# Designing a minibinder against a Ferrimicrobium HEAT repeat protein

The target is a HEAT repeat protein from Ferrimicrobium, or possibly one domain of it. The site lies mostly on helices, where hydrophobic side chains are bordered by charged ones.

Target sequence: MPRLQSPCLLLLVRGVFNELSILLSGSREELRALLKEMPSELLAQGHRAYQSRFGPDGDMLELALADPDLRVGIAAVAAIPSERRNSELAERCMSDSSWLVVEFGAYVAGELEDRALVPRLIELAEGHDEPLVRESALASLGAIGDPRAVPLVLSALSSKNVYLRRRALVISVAFESEEIDAAVEALRDDRDAQIRQLFVDLERDPYQ

Starting binder: MKMAKRLKLAALVYFGKATSAKIFKEDDDYIIEVRNKKGKVAYLVFRKSKKSNRFKIIESSGSPSELL

Predicted complex (target, then binder):
């Protein structure tokens, strides 16, 4: 099945022939410079073109993460293939100033199931200002299942943030804890009607 | 709360719009099939730890919000 024209042809149609030449045959430095000037709607395509020609380059990722335009760093991170998502990348992303990059780093730590990153994930889940980062860190702690996270899961099950309570419900099965079991049962009387409805739905058909 | 109910509860939350859940067991794997009001089906597979009552999601029929 032939696809509609490549990003290179789209650039040509828009009258950006010099950019097309750089994407197709420019040096690494020329392509890096182009990515810094590229319109945001084309950034993911530009990073894919770079990676297809030069491979996932740690040097280029370092430069993209350091770029003052957060869209460059986010696009570069989103283009990283799963094979290159390692503990060093996760740790660096979790230390970034952008919460979007921190959230991605926390997500990668969970994909890796890296128990060495559990203390960093607990710190993020407990202390990060952005609720979406806290939620992602909690999800990754559930993917890892390290019992050091049990006190945090208990706290999340009683959080005022309904999204955190729901996430904690899902990941709670990753931990063997009587306290977690009791905390989950207490959600039967939760403030949120949708959470209470889950328990009603659960009892409607208790057998297969 | 029994573990089968815990897994069903987790799956109902996971898919968001699901209103019922069935559980199937195969060795150390627990398959939770969920349905929405329109009868659309999704599933989530939990693998049990051999040494404890800890479970991990190892497969799903799609992303949490896309299938129901």
């Amino acid at each position: 099945m032939p696809r509609l024209q490549s990003p290179c042809l789209l650039l040509l149609v828009r009258g950006v022939f010099n950019e097309l030449s750089i994407l197709l045959s420019g040096s690494r430095e020329e392509l890096r410079a182009l990515l810094k000037e590229m319109p945001s709607e084309l950034l993911a395509q530009g990073h894919r073109a770079y990676q297809s020609r030069f491979g996932p380059d740690g040097d280029m990722l370092e430069l993209a993460l350091a770029d003052p335009d957060l869209r460059v760093g986010i696009a570069a991170v989103a283009a990283i293939p799963s094979e290159r998502r390692n503990s060093e990348l996760a740790e660096r992303c979790m230390s970034d100033s952008s919460w979007l990059v921190v959230e991605f780093g926390a997500y990668v730590a969970g994909e890796l199931e890296d128990r060495a990153l559990v203390p960093r994930l607990i710190e993020l889940a407990e202390g990060h200002d952005e609720p979406l980062v806290r939620e992602s860190a909690l999800a990754s702690l559930g993917a890892i299942g390290d019992p050091r996270a049990v006190p945090l899961v208990l706290s999340a099950l009683s959080s005022k943030n309904v999204y955190l309570r729901r996430r904690a419900l899902v990941i709670s099965v990753a931990f063997e804890s009587e306290e977690i079991d009791a905390a989950v049962e207490a959600l039967r009387d939760d403030r949120d009607a949708q959470i209470r409805q889950l328990f009603v739905d659960l009892e409607r058909d208790p057998y297969q | 709360m029994k573990m089968a109910k815990r897994l069903k509860l987790a799956a109902l939350v996971y898919f968001g719009k699901a209103t019922s859940a069935k559980i199937f067991k195969e060795d150390d794997d627990y398959i939770i099939e969920v349905r929405n009001k329109k009868g659309k089906v999704a599933y989530l597979v939990f693998r049990k730890s051999k040494k404890s009552n800890r479970f991990k999601i190892i497969e799903s029929s799609g992303s949490p919000s896309e299938l129901l």

The binder has 68 residues, so higher numbers always denote the target; lower numbers denote the binder unless stated otherwise. All structures and binding effects here are computed, not measured.

At the start, the binder's first helix sets Leu9 and Val13 against target Leu169 and Leu198, while Lys5 and Arg6 form salt bridges with Glu203 and Asp181. Binder residues 54 to 56 reach Val173 through Glu176, and Glu113. Each trial mutates the incumbent, the best design so far, and is compared with it.

## 1. Lysine 8 to arginine

Changing lysine 8 to arginine leaves predicted affinity about the same. This helix position still touches target Leu202, and arginine adds a hydrogen bond to its backbone and a contact with Pro206. Extra contacts need not bring a gain, and the incumbent stays.

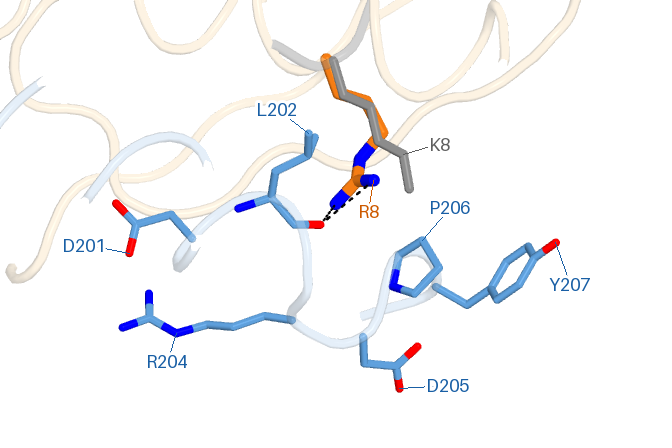
Lysine 8 to arginine near target Leu202 and Pro206, with the old side chain gray, the new one orange and target residues blue. The close-ups each come from a single predicted structure, whose polar contacts are dashed; a bond that most other predictions lack is treated as absent in the text.

## 2. Positions 1, 54 and 56

Methionine 1 to glutamine, arginine 54 to tryptophan and lysine 56 to tryptophan are computed to be strongly unfavorable together. Gln1 gives up contact with Glu185 and Phe199, and Trp56 trades the Glu113 salt bridge for contact with the target's own Met1. Trp54 keeps its neighbors and adds Val173, but the binder shifts. The lost charge pairing may contribute.

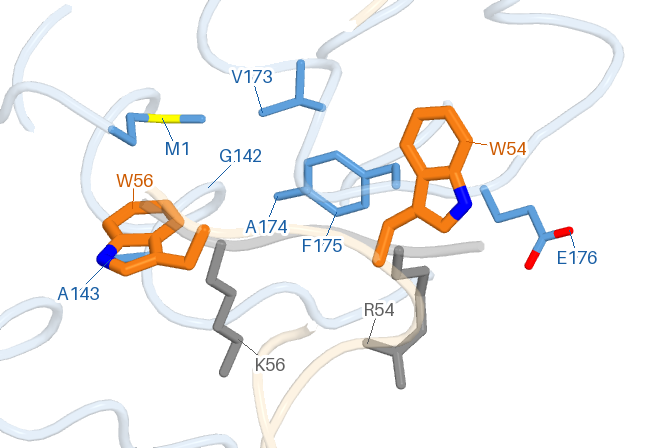
Arginine 54 and lysine 56 to tryptophan, with target Met1 and Val173 through Glu176.

## 3. Positions 5 and 10

Lysine 5 to asparagine with alanine 10 to methionine gives a much poorer predicted binder. No reliable pose emerges, so any explanation is inference. Asparagine lacks the charge that pairs Lys5 with Glu203, and methionine may crowd the space where Ala10 grazes Leu169, Val170 and Val173.

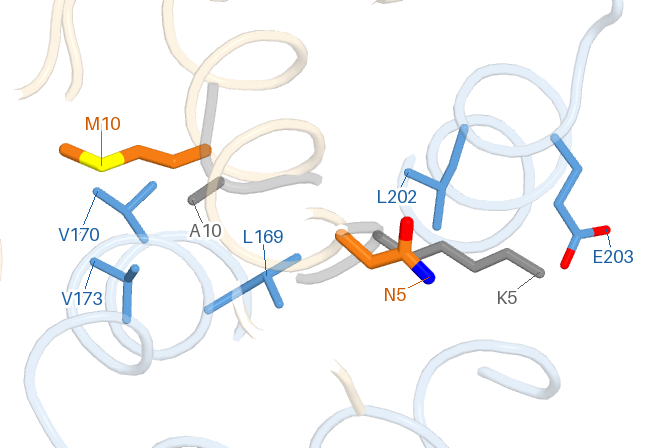
Lysine 5 to asparagine and alanine 10 to methionine, with target Leu169, Val170, Val173 and Glu203.

## 4. Positions 6 and 7

With arginine 6 to serine and leucine 7 to tryptophan, predicted affinity decreases sharply. In the incumbent, Arg6 pairs with Asp181, hydrogen bonds to Ser172 and rests on Val184, while Leu7 covers Val173. The variant cannot be placed confidently; serine may be too short, or tryptophan too bulky.

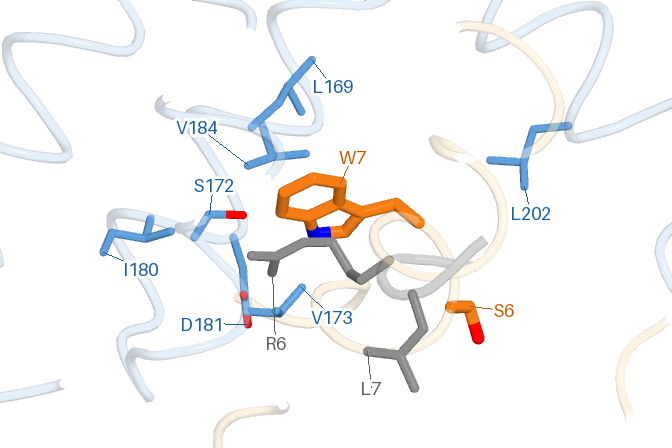
Arginine 6 to serine and leucine 7 to tryptophan, overlaid on the earlier pose near target Ser172, Val173 and Asp181.

## 5. Positions 19, 23 and 46

Threonine 19 to serine, isoleucine 23 to valine and phenylalanine 46 to leucine are predicted to be very harmful as a set. Ser19 gains a backbone hydrogen bond to Arg204, but Leu46 loses Val173 and the binder moves. Position 23 has no lasting target contact before or after. Shrinking these strand residues may weaken the binder's internal packing.

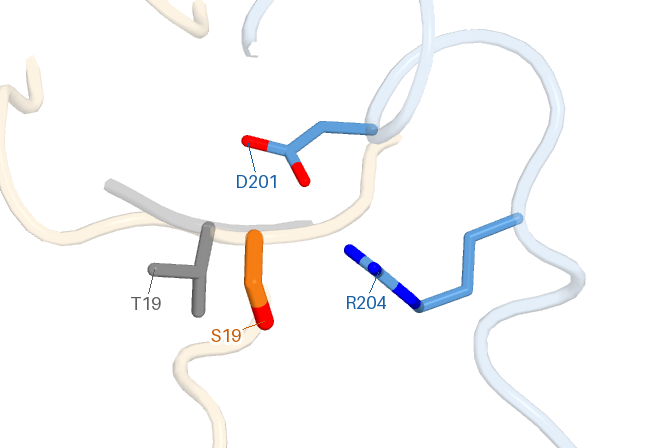
Threonine 19 to serine beside target Asp201 and Arg204.

## 6. Tyrosine 14 to glutamine

Tyrosine 14 to glutamine is predicted to be harmless, without displacing the incumbent. Tyr14, on the first helix, lies against Val170, whereas glutamine only brushes Val170 and Arg167. The aromatic ring appears dispensable.

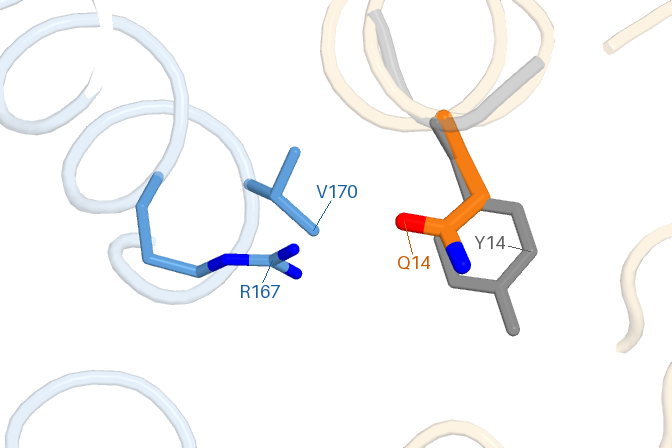
Tyrosine 14 to glutamine beside target Arg167 and Val170.

## 7. Positions 8 and 54

Lysine 8 to glycine with arginine 54 to glutamine is computed to be roughly neutral, and neither is kept. Gly8 nearly loses Leu202. Gln54, in a loop, leaves Phe175 and Glu176 but hydrogen bonds to the backbone of Gly142, Ala143 and Gly145. Gains and losses may cancel in the shifted pose.

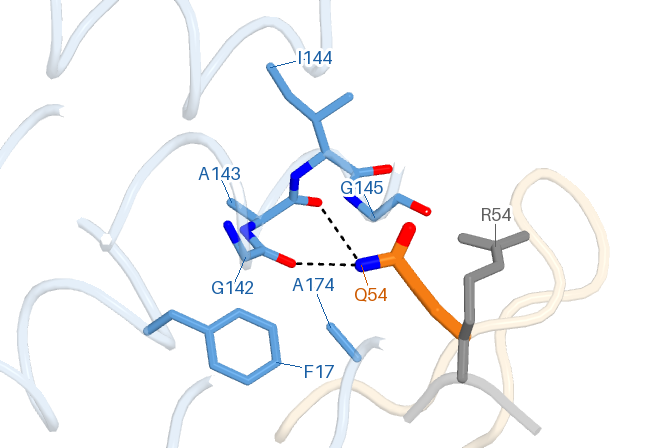
Arginine 54 to glutamine near target Gly142 through Gly145 and Ala174, with the old binder overlaid on the new pose.

## 8. Positions 7 and 9

Leucine 7 to glutamine with leucine 9 to proline is heavily disfavored by the calculation. The incumbent's Leu7 covers Val173, and Leu9 sits among Leu169, Leu198 and Phe199. The variant has no trustworthy pose. Proline, lacking a backbone amide hydrogen, may disrupt the helix, and polar glutamine is probably a poor partner for valine.

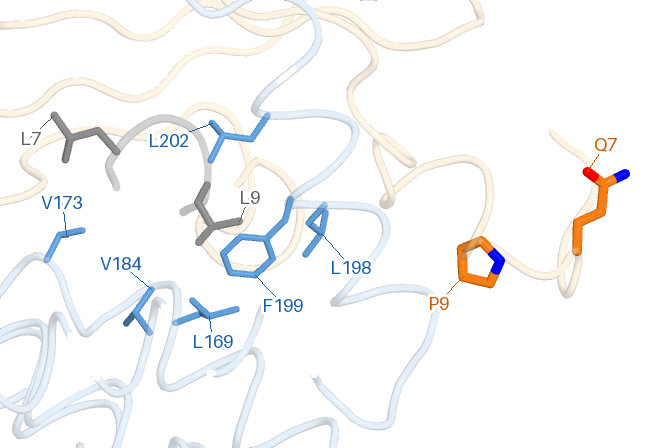
Leucine 7 to glutamine and leucine 9 to proline, overlaid on the earlier pose near target Leu169, Val173, Leu198 and Phe199.

## 9. Positions 13 and 22

Valine 13 to tyrosine with lysine 22 to asparagine makes a poorer predicted binder. Tyr13 retains Arg166, Val170 and Leu198 but loses Leu169. Asn22 reaches Pro206 and hydrogen bonds to Tyr207, where lysine only skims Asp205. The binder shifts, perhaps because the large ring keeps the helix from seating as before.

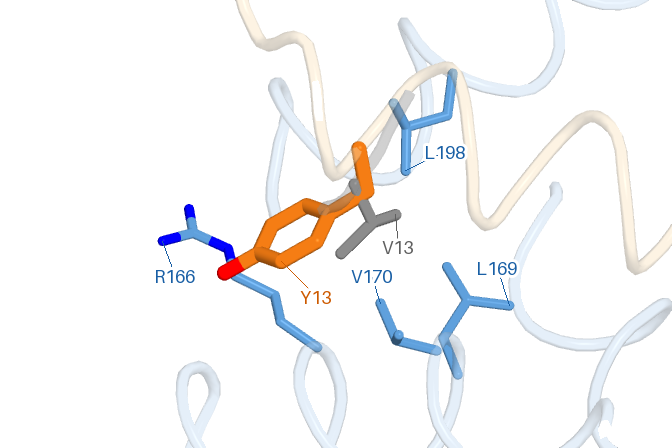
Valine 13 to tyrosine among target Arg166, Leu169, Val170 and Leu198.

## 10. Tyrosine 14 to alanine

On changing tyrosine 14 to alanine, predicted affinity decreases. Contact with Val170 disappears and the pose changes, separating Lys5 from Glu203 and breaking the Arg6 hydrogen bond to Ser172. Since glutamine is tolerated, this position seems to need reach more than aromatic character.

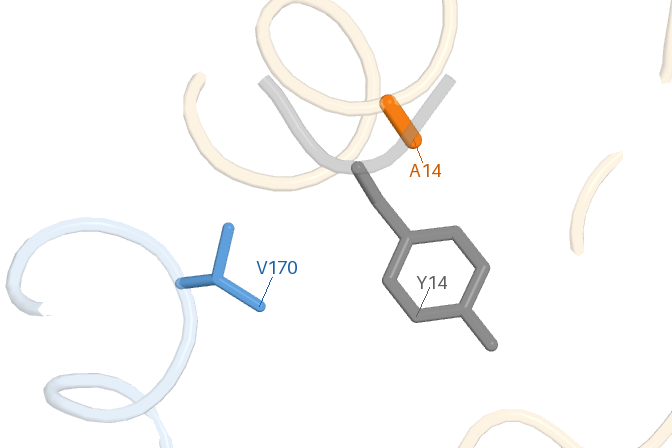
Tyrosine 14 to alanine opposite target Val170.

## 11. Positions 8, 23 and 52

Lysine 8 to leucine, isoleucine 23 to serine and serine 52 to aspartate are computed to be highly unfavorable together. Leu8 keeps Leu202, and position 23 still makes no stable target contact. Loop residue 52 drifts from Glu176 toward Arg115, while Arg54 loses Phe175 and Glu176. Serine might destabilize the first strand, or aspartate might be repelled by Glu176; the trial cannot separate these explanations.

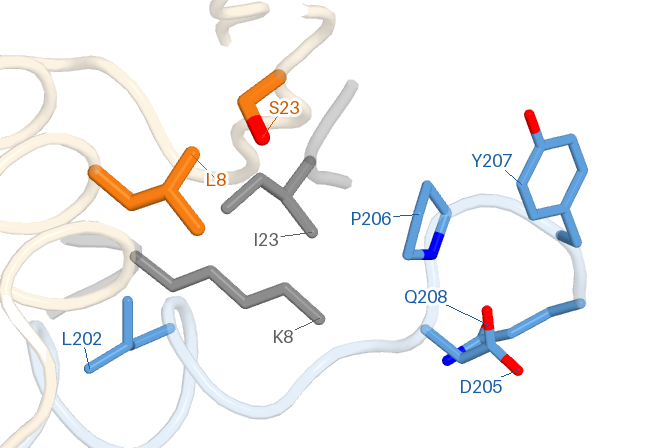
Lysine 8 to leucine and isoleucine 23 to serine, with target Leu202 and Asp205 through Gln208.

## 12. Serine 49 to phenylalanine

Serine 49 to phenylalanine is predicted to be helpful, and this variant becomes the incumbent. Ser49, in a loop, has no persistent target contact, but the phenyl ring reaches Ile144 and Ala174. Nearby, Arg54 gains hydrogen bonds to the backbone of Gly145 and Ala174, and the Phe55 backbone pairs with that of Ala174. The ring probably buries unused hydrophobic surface and steadies the neighboring segment.

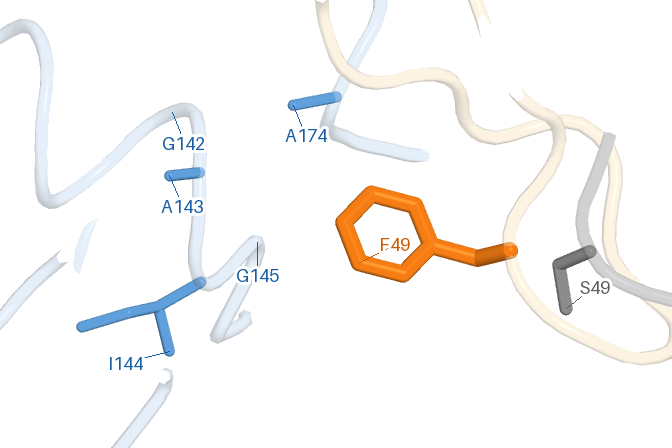
Serine 49 to phenylalanine near target Gly142 through Gly145 and Ala174.

## 13. Positions 8, 46 and 55

The combination of lysine 8 to glutamate, phenylalanine 46 to tryptophan and phenylalanine 55 to tyrosine is disfavored by the calculation. Glu8 still touches Leu202, and both rings touch Val173. However, residue 55 loses its backbone hydrogen bonds with Val173 and Ala174, and Leu7 and Leu9 lose some packing. Larger rings may wedge the surfaces apart, and glutamate may suit the acidic surroundings of Leu202 poorly.

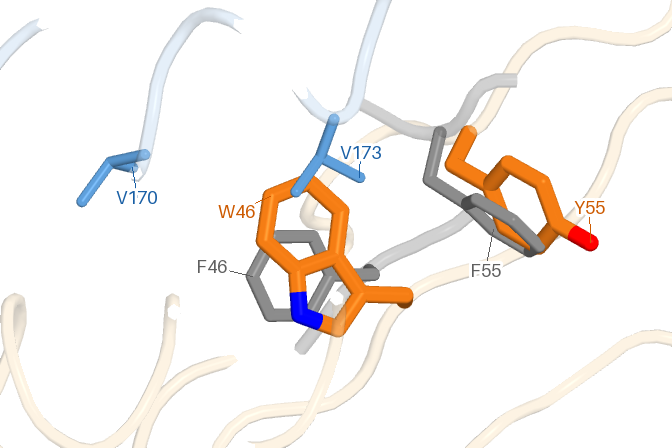
Phenylalanine 46 to tryptophan and phenylalanine 55 to tyrosine, with target Val170 and Val173.

## 14. Positions 6 and 9

Arginine 6 to alanine with leucine 9 to isoleucine yields a far poorer predicted binder. Its placement is uncertain. Alanine cannot reproduce the bonds to Ser172 and Asp181, and isoleucine, branched close to the backbone, may fit less well among Leu169, Leu198 and Phe199. Either mutation could be responsible.

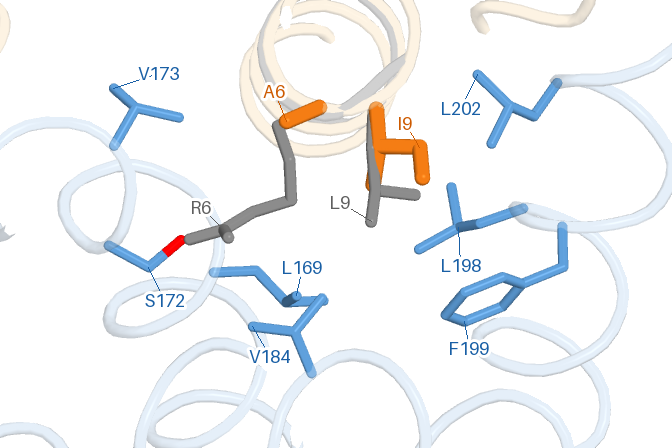
Arginine 6 to alanine and leucine 9 to isoleucine, overlaid on the earlier pose near target Leu169, Ser172, Leu198 and Phe199.

## 15. Positions 54 and 56

With arginine 54 to methionine and lysine 56 to arginine, predicted affinity increases, and both join Phe49 in the incumbent. Met54 gives up arginine's hydrogen bonds but lies along Ala174 through Glu176 and adds Val173. Arg56 preserves the Glu113 salt bridge and also touches Ala143, while Phe49 extends to Ala143 and Gly145. Broader packing with the charge pair intact may explain the contrast with trial 2.

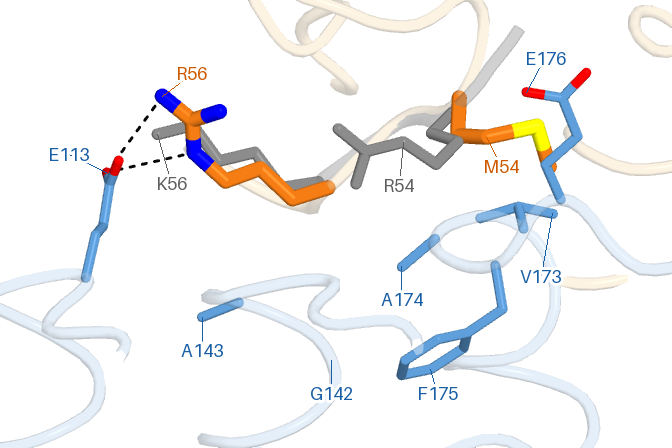
Arginine 54 to methionine and lysine 56 to arginine, with target Glu113, Ala143 and Val173 through Glu176.

## 16. Positions 8, 13 and 55

Lysine 8 to arginine, valine 13 to alanine and phenylalanine 55 to tyrosine are together favored by the calculation, and all are carried forward. Arg8 adds a salt bridge with Asp205, a hydrogen bond to the Leu202 backbone and contact with Gln208. Ala13 keeps Leu169 but surrenders Val170 and Leu198, and target Arg166 now hydrogen bonds to the backbone of Leu12, Ala13 and Phe15. Tyr55 retains the backbone pairing with Val173 and Ala174.

The smaller alanine may let Arg166 approach the end of the helix. Still, no mutation earns sole credit: Arg8 alone is neutral in trial 1, and Tyr55 belongs to an unfavorable set in trial 13.

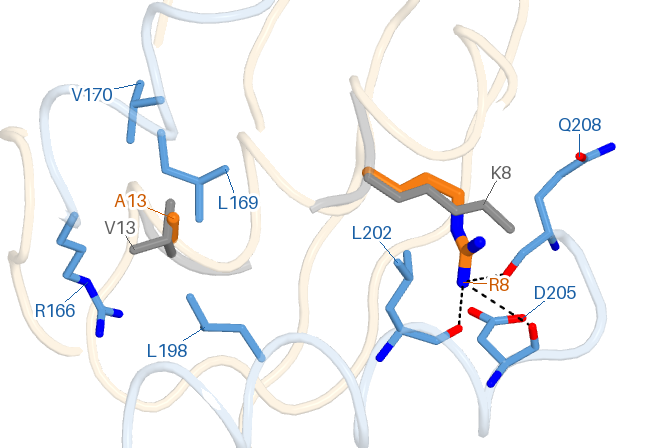
Valine 13 to alanine and lysine 8 to arginine, with target Arg166, Leu169, Leu202 and Asp205.

## 17. Alanine 21 to serine

Alanine 21 to serine makes little difference to predicted affinity, so the incumbent stands. This strand residue exchanges a glancing contact with Asp205 for one with Pro206. The hydroxyl apparently finds no useful partner.

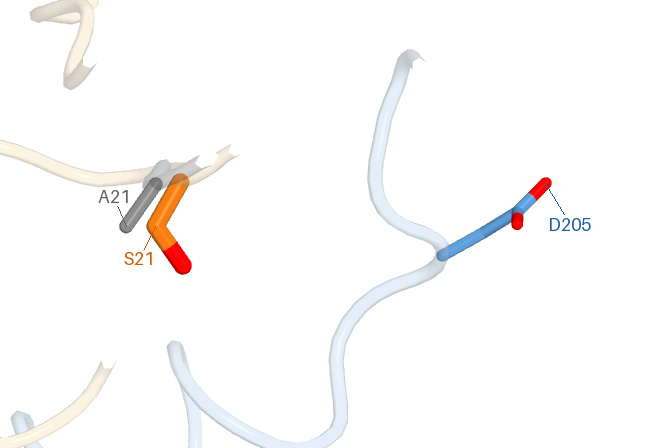
Alanine 21 to serine near target Asp205.

## 18. Positions 4, 12 and 64

Alanine 4 to glycine, leucine 12 to arginine and proline 64 to asparagine are predicted to be severely harmful together. Arg12 gains a salt bridge with Asp205 but loses Leu202 and the backbone hydrogen bond to Arg166. Position 4 has no sustained target contact, and position 64 only grazes the surface near Arg167. The new charge pair may not repay these losses, and glycine may also loosen the helix.

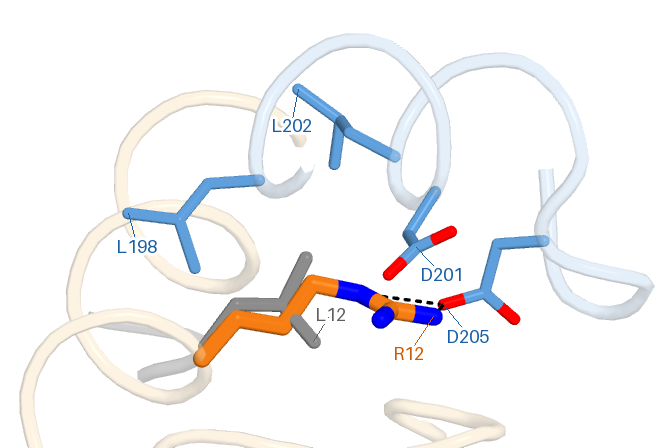
Leucine 12 to arginine among target Leu198, Asp201, Leu202 and Asp205.

## The resulting design and what the target wants

The best design is that of trial 16, a far better predicted binder than the start, with a confidently modelled interface. Its new residues are Arg8, Ala13, Phe49, Met54, Tyr55 and Arg56.

Final binder: MKMAKRLRLAALAYFGKATSAKIFKEDDDYIIEVRNKKGKVAYLVFRKFKKSNMYRIIESSGSPSELL

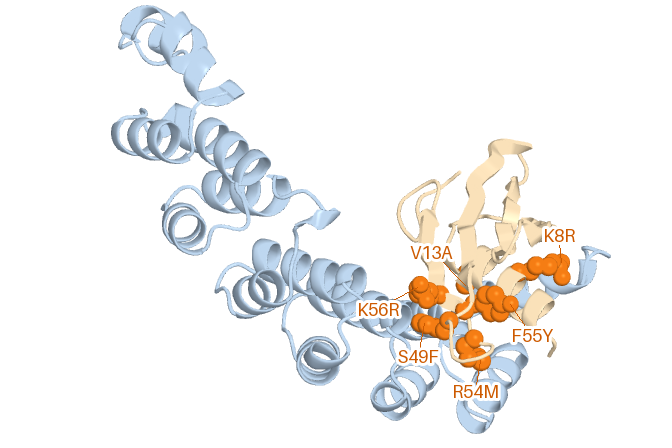
The whole final complex, with the target pale blue, the binder pale orange and side chains that differ from the start as orange spheres.

The predictions favor a helix that lays Leu7, Leu9 and Leu12 across the hydrophobic surface running from target Val173 to Leu202. Positive side chains at binder positions 5, 6 and 8 pair with Glu203, Asp181 and Asp205, although position 8 tolerates some variation. The favored helix ends with a small residue at 13, a backbone accessible to Arg166, and a side chain at 14 long enough to reach Val170.

Beside the helix, the predictions favor phenylalanine at 49 against Ile144 and Ala174, the only gain traced to a single mutation. The favored arrangement also has Phe46 on Val173, flexible methionine at 54, backbone pairing from 55 to Val173 and Ala174, and a positive charge at 56 for Glu113.

The calculations argue against trimming position 14 to alanine. On the weaker evidence of combined mutations, they also discourage removing the charges at 5, 6 or 56, adding bulk at 10 or 13, replacing the helix's interface leucines or Phe46, and shrinking Ile23.